# Designing a nanobody against the Venezuelan equine encephalitis virus macro domain

An exposed strand edge offers a binder backbone hydrogen bonds, but water competes for every one of them. At this site on the macro domain of Venezuelan equine encephalitis virus polyprotein P1234, the strand carries basic side chains and lies beside an acidic loop, so a nanobody must also accommodate both charges. All structures and binding outcomes here come from prediction, and none has been measured.

Target sequence: APSYHVVRGDIATATEGVIINAANSKGQPGGGVCGALYKKFPESFDLQPIEVGKARLVKGAAKHIIHAVGPNFNKVSEVEGDKQLAEAYESIAKIVNDNNYKSVAIPLLSTGIFSGNKDRLTQSLNHLLTALDTTDADVAIYCRDKKWEMTLKEAVARRE

Starting nanobody: QVQLVESGGGLVQAGGSLRLSCAASGSTSGINMMGWYRQAPGKQRELVAAIFSDGSTVYGDFVKGRFTISRGNAKNTVYLQMNSLSVEDTAVYYCAALKRLTDDVNEYYWGQGTQVTVSS

The predicted pose of the binder on its target:
């Protein structure tokens, strides 16, 4: 069975078996989580496109990174985006299971510049939990904001 | 499982040129990108140039048109033509190959590196 805990910090410092990157669909390093990971682990990036709702694992020498593309809610409807967000987390879970990862560091997808200027904490977390409940991994959910850390910890605790 | 052998590094005066080569051998089926990364002392490894199986290329921002990556006609060989070199280009240059293991998993392989030293 999976376990969940919340970490406030820079996901690029994570020591879990695999780190999830909140990637864009063009395969080019961006800002935010993607930029921090690229700066530290450029050899874990394959620089190739990924469809929205899909993910790809790159086994770098120092770190294994799953690049997952959540929807850009500035560009898609709420209904289409919600479906794509679920698909992105499902793609992550499949790769985690197929490659037998026992620990995962993961951000909340589509909560930054892809958010469409809406607070998507609960929406993204619910899809994350639904998908990663199919794994046996210890899941560290990363955030930077103290208010988000508190909210996430409460939500995770309610599931226990 | 993939072996990469680099050559062509060395000492060159600023403004000069070098051509690096890299040949891949072993289990090369599935390689979908070859390229060059570099690492200077105390710095992170950074992308110099990559060439993908469809012929498309990507260059690091610092290249600014000075370097060109190309494929050899036979075998899995790539070249990096480096022109207008400056002291900031001094680094160990690593050949890299990216092998697709499955539809959703890629893995990097690395050469041992070749030193490029640019003197003023």
């Amino acid at each position: 069975a999976p376990s969940y805990h919340v970490v406030r910090g820079d996901i690029a410092t994570a020591t879990e078996g695999v780190i999830i990157n909140a990637a864009n669909s063009k395969g080019q390093p961006g800002g935010g989580v993607c930029g921090a990971l690229y700066k530290k682990f450029p050899e874990s990036f394959d620089l190739q496109p990924i469809e929205v709702g899909k993910a790809r694992l790159v086994k770098g020498a120092a770190k294994h990174i799953i690049h997952a593309v959540g929807p850009n809610f500035n560009k898609v409807s709420e209904v289409e985006g919600d479906k794509q967000l679920a698909e992105a987390y499902e793609s992550i879970a499949k790769i985690v299971n197929d490659n037998n990862y026992k620990s995962v560091a993961i951000p909340l997808l589509s909560t930054g510049i892809f958010s469409g200027n809406k607070d998507r904490l609960t929406q993204s977390l619910n899809h994350l939990l639904t998908a990663l409940d199919t794994t046996d991994a210890d899941v560290a959910i990363y955030c930077r904001d103290k208010k988000w850390e508190m909210t996430l910890k409460e939500a995770v605790a309610r599931r226990e | 499982q993939v072996q990469l052998v680099e050559s062509g590094g060395g000492l060159v005066q600023a403004g000069g040129s070098l051509r690096l080569s890299c040949a891949a051998s072993g289990s090369t089926s599935g390689i979908n990108m070859m390229g060059w990364y570099r690492q200077a002392p105390g710095k992170q490894r950074e992308l110099v140039a990559a060439i993908f199986s469809d012929g498309s290329t990507v260059y690091g921002d610092f290249v600014k048109g000075r370097f060109t990556i190309s494929r050899g006609n036979a075998k899995n060989t790539v070249y990096l033509q480096m022109n207008s070199l400056s002291v900031e280009d001094t680094a160990v240059y690593y050949c890299a190959a990216l092998k697709r293991l499955t539809d959703d998993v890629n893995e990097y392989y690395w050469g041992q590196g070749t030193q490029v030293t640019v003197s003023s």

Residues are numbered sequentially along each chain, with no antibody numbering scheme.

In the starting model, the nanobody's CDR3 runs along the strand, where Asp104, Asn106 and Tyr108 form backbone hydrogen bonds with target Leu57 and Lys59. Binder Asn32, Phe52, Leu98 and Trp110 meet the target loop spanning Glu43 to Gln48. Each variant is compared with its parent, the best design up to that point, and all mutations are in the nanobody.

## Leu98Tyr, Arg100Thr and Tyr108Val

Combining Leu98Tyr, Arg100Thr and Tyr108Val in CDR3 leaves predicted affinity about the same. Val108 touches only target Gly60, giving up the tyrosine's packing against Glu43, Phe45 and Val58 and the hydrogen bonds at that position. Tyr98 takes on a similar role, reaching target Val58 and bonding to the backbone of Glu43 and Phe45, while Thr100 removes a positive charge near target Arg56. These gains and losses may cancel. The parent is retained.

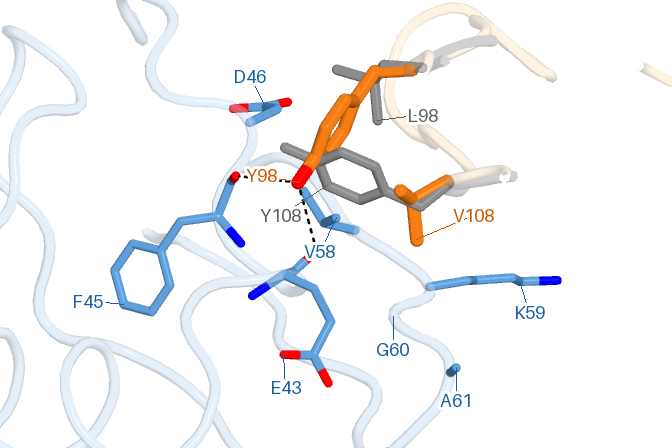
Tyr108Val and Leu98Tyr are shown with old side chains in gray, new ones in orange, and target residues including Glu43, Phe45 and Val58 in blue. The close-ups each come from a single predicted structure, whose polar contacts are dashed; the discussion ignores those that don't recur across predictions.

## Asn32Glu

Predicted affinity is lower with Asn32Glu in CDR1, and the mutation is dropped. Both side chains hydrogen-bond to target Gln48, and binder Gln44 gains a contact with target Lys40, so the contacts do not explain the loss. One possibility is that a carboxylate is costly when held against this acidic loop.

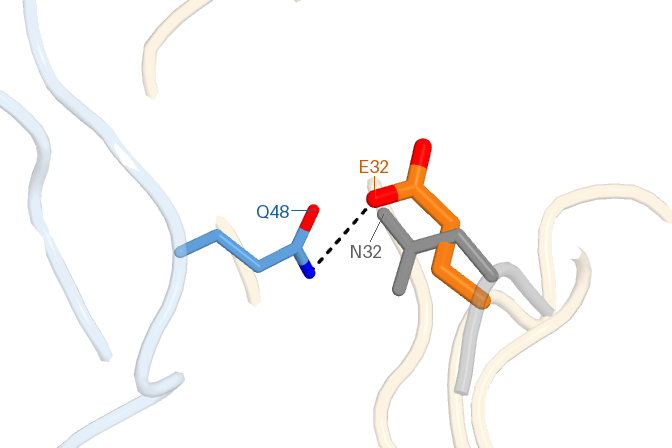
Asn32Glu is shown beside target Gln48.

## Gly30Asn, Asn106Arg and Tyr108Ile

The variant carrying Gly30Asn, Asn106Arg and Tyr108Ile has slightly higher predicted affinity and becomes the parent. In CDR3, Arg106 keeps the backbone pairing and trades a hydrogen bond to target Asp46 for packing against Arg56 and Val58. Its long side chain may cover enough of the strand to offset the repulsion from Arg56.

Ile108 rests against target Glu43 and Gly60 and loses the tyrosine's bond to Phe45. In CDR1, Asn30 makes no lasting contact, and Asn32 lets go of target Gln48. The small gain cannot be assigned to any one mutation.

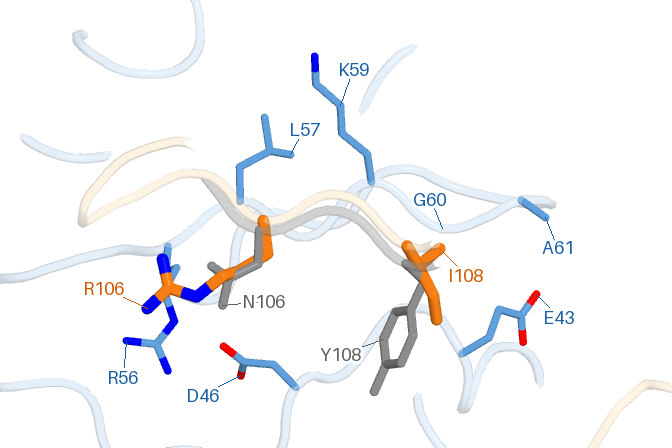
Asn106Arg and Tyr108Ile are shown with target residues including Glu43, Asp46, Arg56 and Lys59.

## Met33His

Met33His in CDR1 makes little difference to predicted affinity and is not kept. Histidine packs against target Asp46, which methionine only grazes. Binder Val105 and Glu107 gain contact with target Lys59, but Ile108 loses its backbone bond to that residue, so the interface appears to rearrange without net benefit.

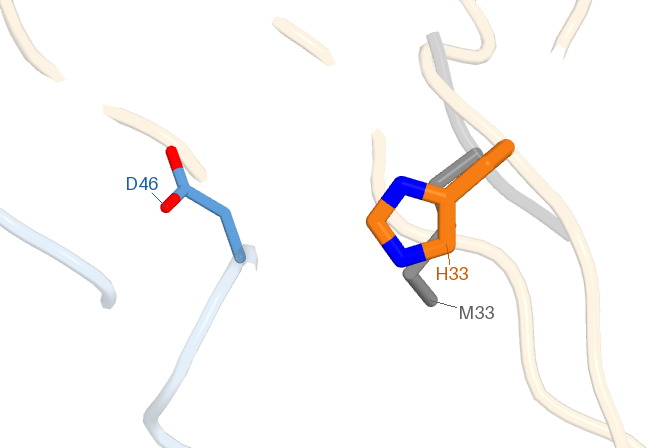
Met33His is shown next to target Asp46.

## Ile108Tyr

With Ile108Tyr, which restores the starting residue, predicted affinity is essentially unchanged. Tyrosine adds packing against target Val58 and a hydrogen bond to the Phe45 backbone, while keeping the backbone bond to Lys59. Since these additions bring no advantage, a large ring seems unnecessary here. The parent keeps isoleucine.

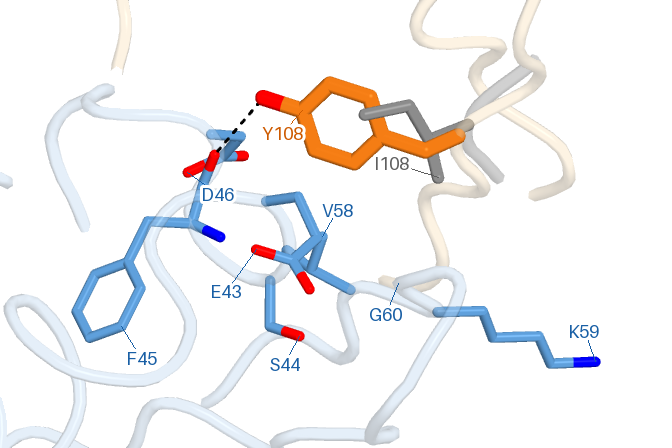
Ile108Tyr is shown among target residues including Glu43, Phe45, Val58 and Gly60.

## Asn32Gln, Asp104Tyr and Ile108Tyr

Together, Asn32Gln, Asp104Tyr and Ile108Tyr give about the same predicted affinity as the parent, which stays in place. Gln32, like the asparagine, has no stable partner, and Tyr108 again reaches target Phe45 and Val58. In CDR3, Tyr104 preserves the aspartate's backbone bond to target Leu57 and its packing against helical Ile95. This suggests that the role of position 104 depends little on its side chain.

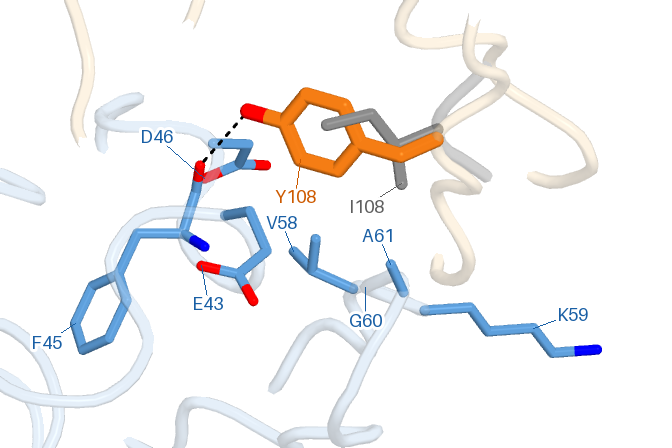
Ile108Tyr is shown with target residues including Glu43, Phe45, Val58 and Lys59.

## Asn32Glu in the Arg106 background

Applied to the current parent, Asn32Glu leaves predicted affinity roughly level and is not adopted. Neither asparagine nor glutamate now holds a contact with the target. The contrast with the earlier loss suggests that the charge is costly only when this position sits against the target loop.

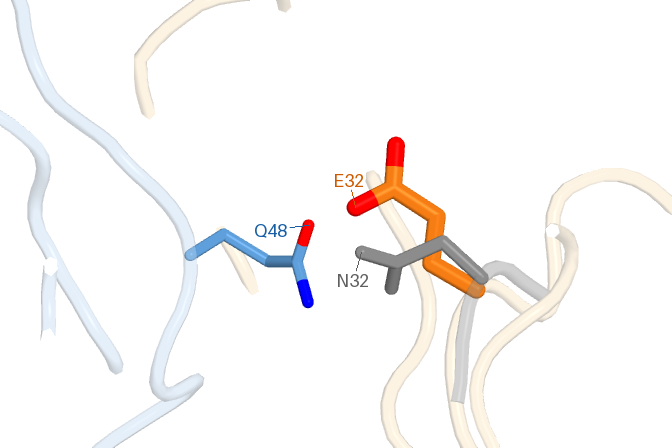
Asn32Glu is shown with target Gln48.

## Glu107Gln

Glu107Gln in CDR3 results in lower predicted affinity, so glutamate stays. Either residue only brushes target Lys59. Binder Arg106 gains packing against target Asp46, but Ile108 loses its backbone bond to Lys59. Because glutamine keeps the shape and removes the charge, a reasonable inference is that attraction to the lysine helps seat CDR3 even without a stable salt bridge.

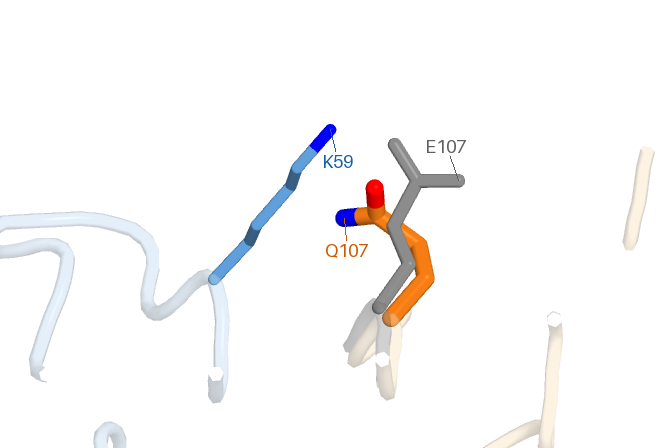
Glu107Gln is shown beside target Lys59.

## Glu107Ser

For Glu107Ser, predicted affinity is far lower, and the variant is discarded. The parent's glutamate makes only a glancing contact with target Lys59, and the serine variant cannot be placed reliably, so its contacts are unknown. Serine lacks both the charge and the length of glutamate, which may be why it fares worse than glutamine.

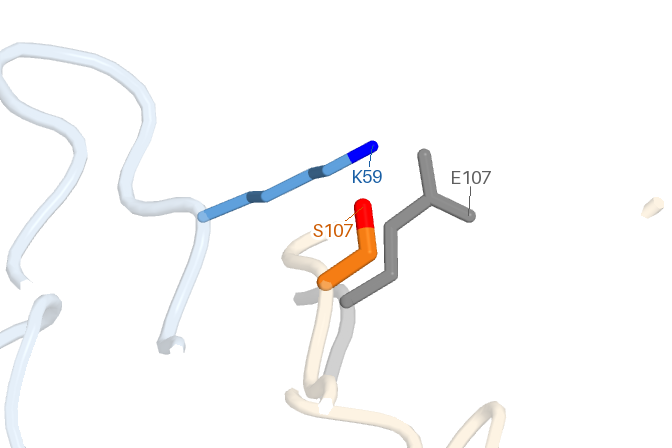
Glu107Ser is shown with target Lys59.

## Phe52Asn, Leu98Ser and Asp103Glu

The combination of Phe52Asn, Leu98Ser and Asp103Glu has lower predicted affinity and is set aside. In CDR2, Phe52 lies across target Asp46, Leu47 and Gln48, whereas asparagine reaches only Gln48, albeit with a hydrogen bond. In CDR3, Ser98 loses most of the leucine's packing against Asp46, and Glu103 loses a faint contact with target Arg56.

New contacts appear elsewhere, including framework contacts with target Tyr38 and Lys39, but they do not compensate. Reduced nonpolar cover over the loop is a plausible cause, although no mutation is tested alone.

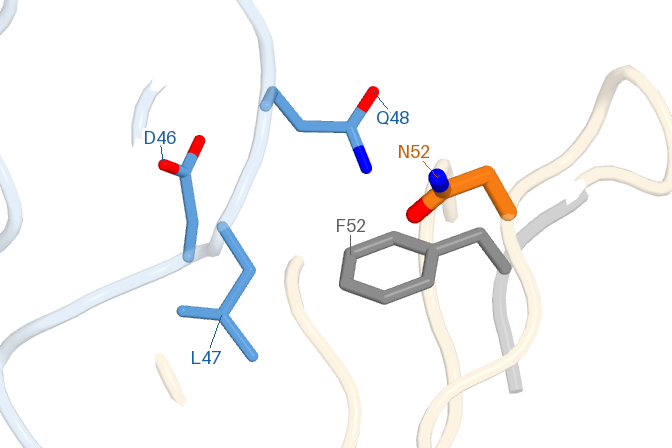
Phe52Asn is shown with target Asp46, Leu47 and Gln48.

## Ile108Ser

Ile108Ser gives higher predicted affinity and is carried forward. Serine gives up the isoleucine's packing against target Glu43 and Gly60, keeps the backbone pairing with Lys59, and adds a side-chain hydrogen bond to the Lys59 backbone. Binder Glu107 also settles against that lysine. A short hydroxyl side chain may reinforce the strand pairing directly, whereas the more distant hydroxyl of tyrosine bonds to the neighboring loop.

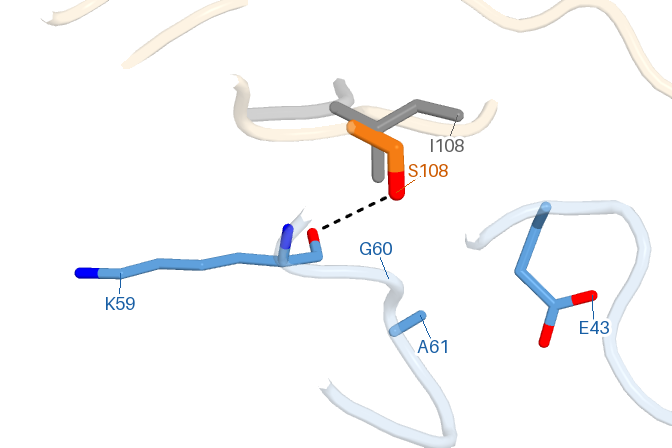
Ile108Ser is shown with target Glu43, Lys59, Gly60 and Ala61.

## Asp104Met and Arg106Ser

When Asp104Met and Arg106Ser are made together, predicted affinity is far lower, and neither is kept. In the parent, both positions pair with the target strand. Asp104 also touches target Ile95, while Arg106 lies against Arg56 and Val58 and forms a salt bridge with Asp46.

The variant has no trustworthy modelled placement. The earlier tolerance of Tyr104 points toward loss of the arginine as the cause, but the two effects are not separated.

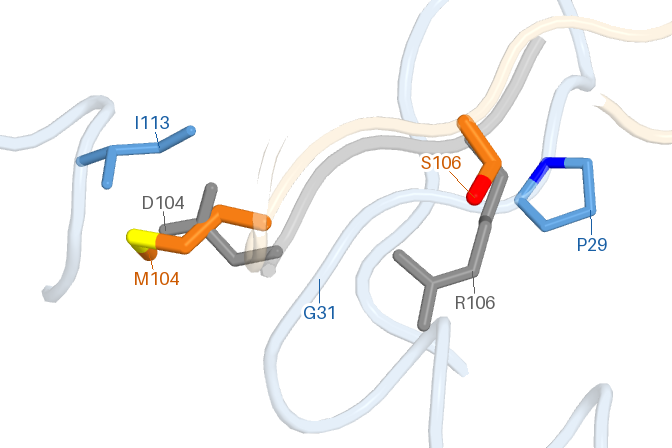
Arg106Ser and Asp104Met are shown with the parent laid onto the variant's pose, near target Pro29, Gly31 and Ile113.

## Asp104Val

Predicted affinity holds about steady with Asp104Val, and the parent keeps aspartate. Valine retains the backbone bond to target Leu57 and the packing against Ile95. It also removes a negative charge near target Asp98, so that repulsion appears to cost little.

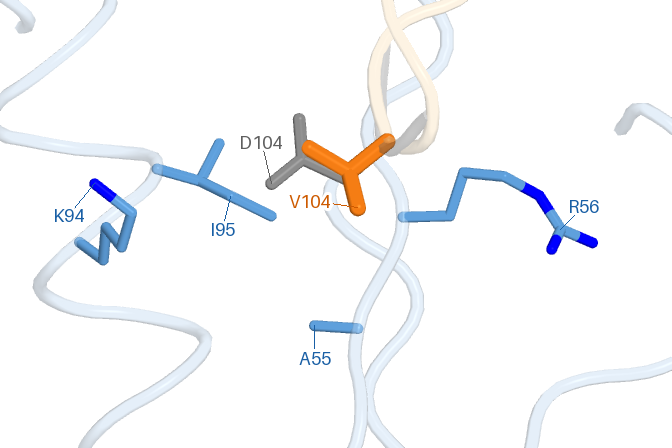
Asp104Val is shown with target Ala55, Arg56, Lys94 and Ile95.

## Asn32Glu and Met33Arg

Pairing Asn32Glu with Met33Arg in CDR1 yields higher predicted affinity, and both mutations are kept. Where methionine only skims target Asp46, Arg33 hydrogen-bonds to the backbone of Phe45 and Asp46. Its guanidinium group is well suited to carbonyl oxygens in an acidic loop. Position 32 has no stable contact before or after, and Asn32Glu alone has not helped, so arginine is the likelier source of the gain, though it is never tested separately.

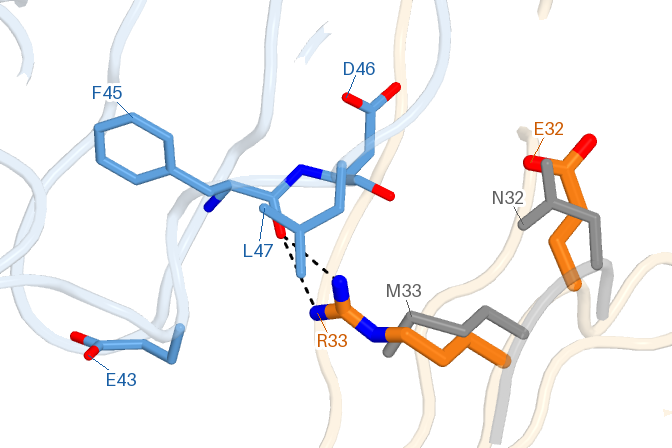
Met33Arg and Asn32Glu are shown with target Glu43, Phe45, Asp46 and Leu47.

## The final design

The best design overall carries Gly30Asn, Asn32Glu, Met33Arg, Asn106Arg and Tyr108Ser relative to the start. Its predicted affinity is far higher than that of the starting nanobody, and its interface is modelled with confidence.

Final sequence: QVQLVESGGGLVQAGGSLRLSCAASGSTSNIERMGWYRQAPGKQRELVAAIFSDGSTVYGDFVKGRFTISRGNAKNTVYLQMNSLSVEDTAVYYCAALKRLTDDVRESYWGQGTQVTVSS

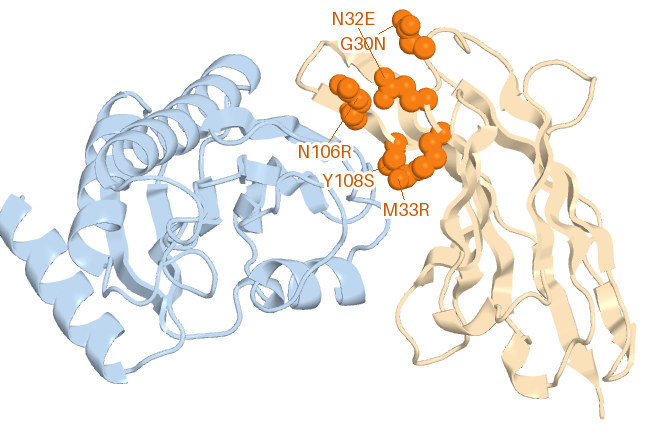
The whole final complex is shown with the target in pale blue, the nanobody in pale orange, and side chains that differ from the start as orange spheres.

## What this target wants from a binder

The predictions favor a CDR3 whose backbone pairs with target Leu57 and Lys59 through positions 104, 106 and 108, with Val105 packed alongside. Position 104 accepts aspartate, valine or tyrosine. At 106, a long arginine covers the strand, although its benefit is not isolated. Glutamate is preferred at 107, near target Lys59, and at 108 a small serine that bonds to the strand backbone is favored over bulkier residues.

Over the acidic loop, the models favor a long, positively charged hydrogen-bond donor at binder position 33, seen here as arginine alongside Glu32. Nonpolar Phe52 and Leu98 cover the loop, supported by framework Tyr37 and Trp110.

The predictions argue against replacing Glu107 with a neutral residue, despite its modest contact, and against an acid at position 32 when it touches the loop. They also disfavor the combinations that put small polar residues at 52 and 98, or serine at 106 with methionine at 104.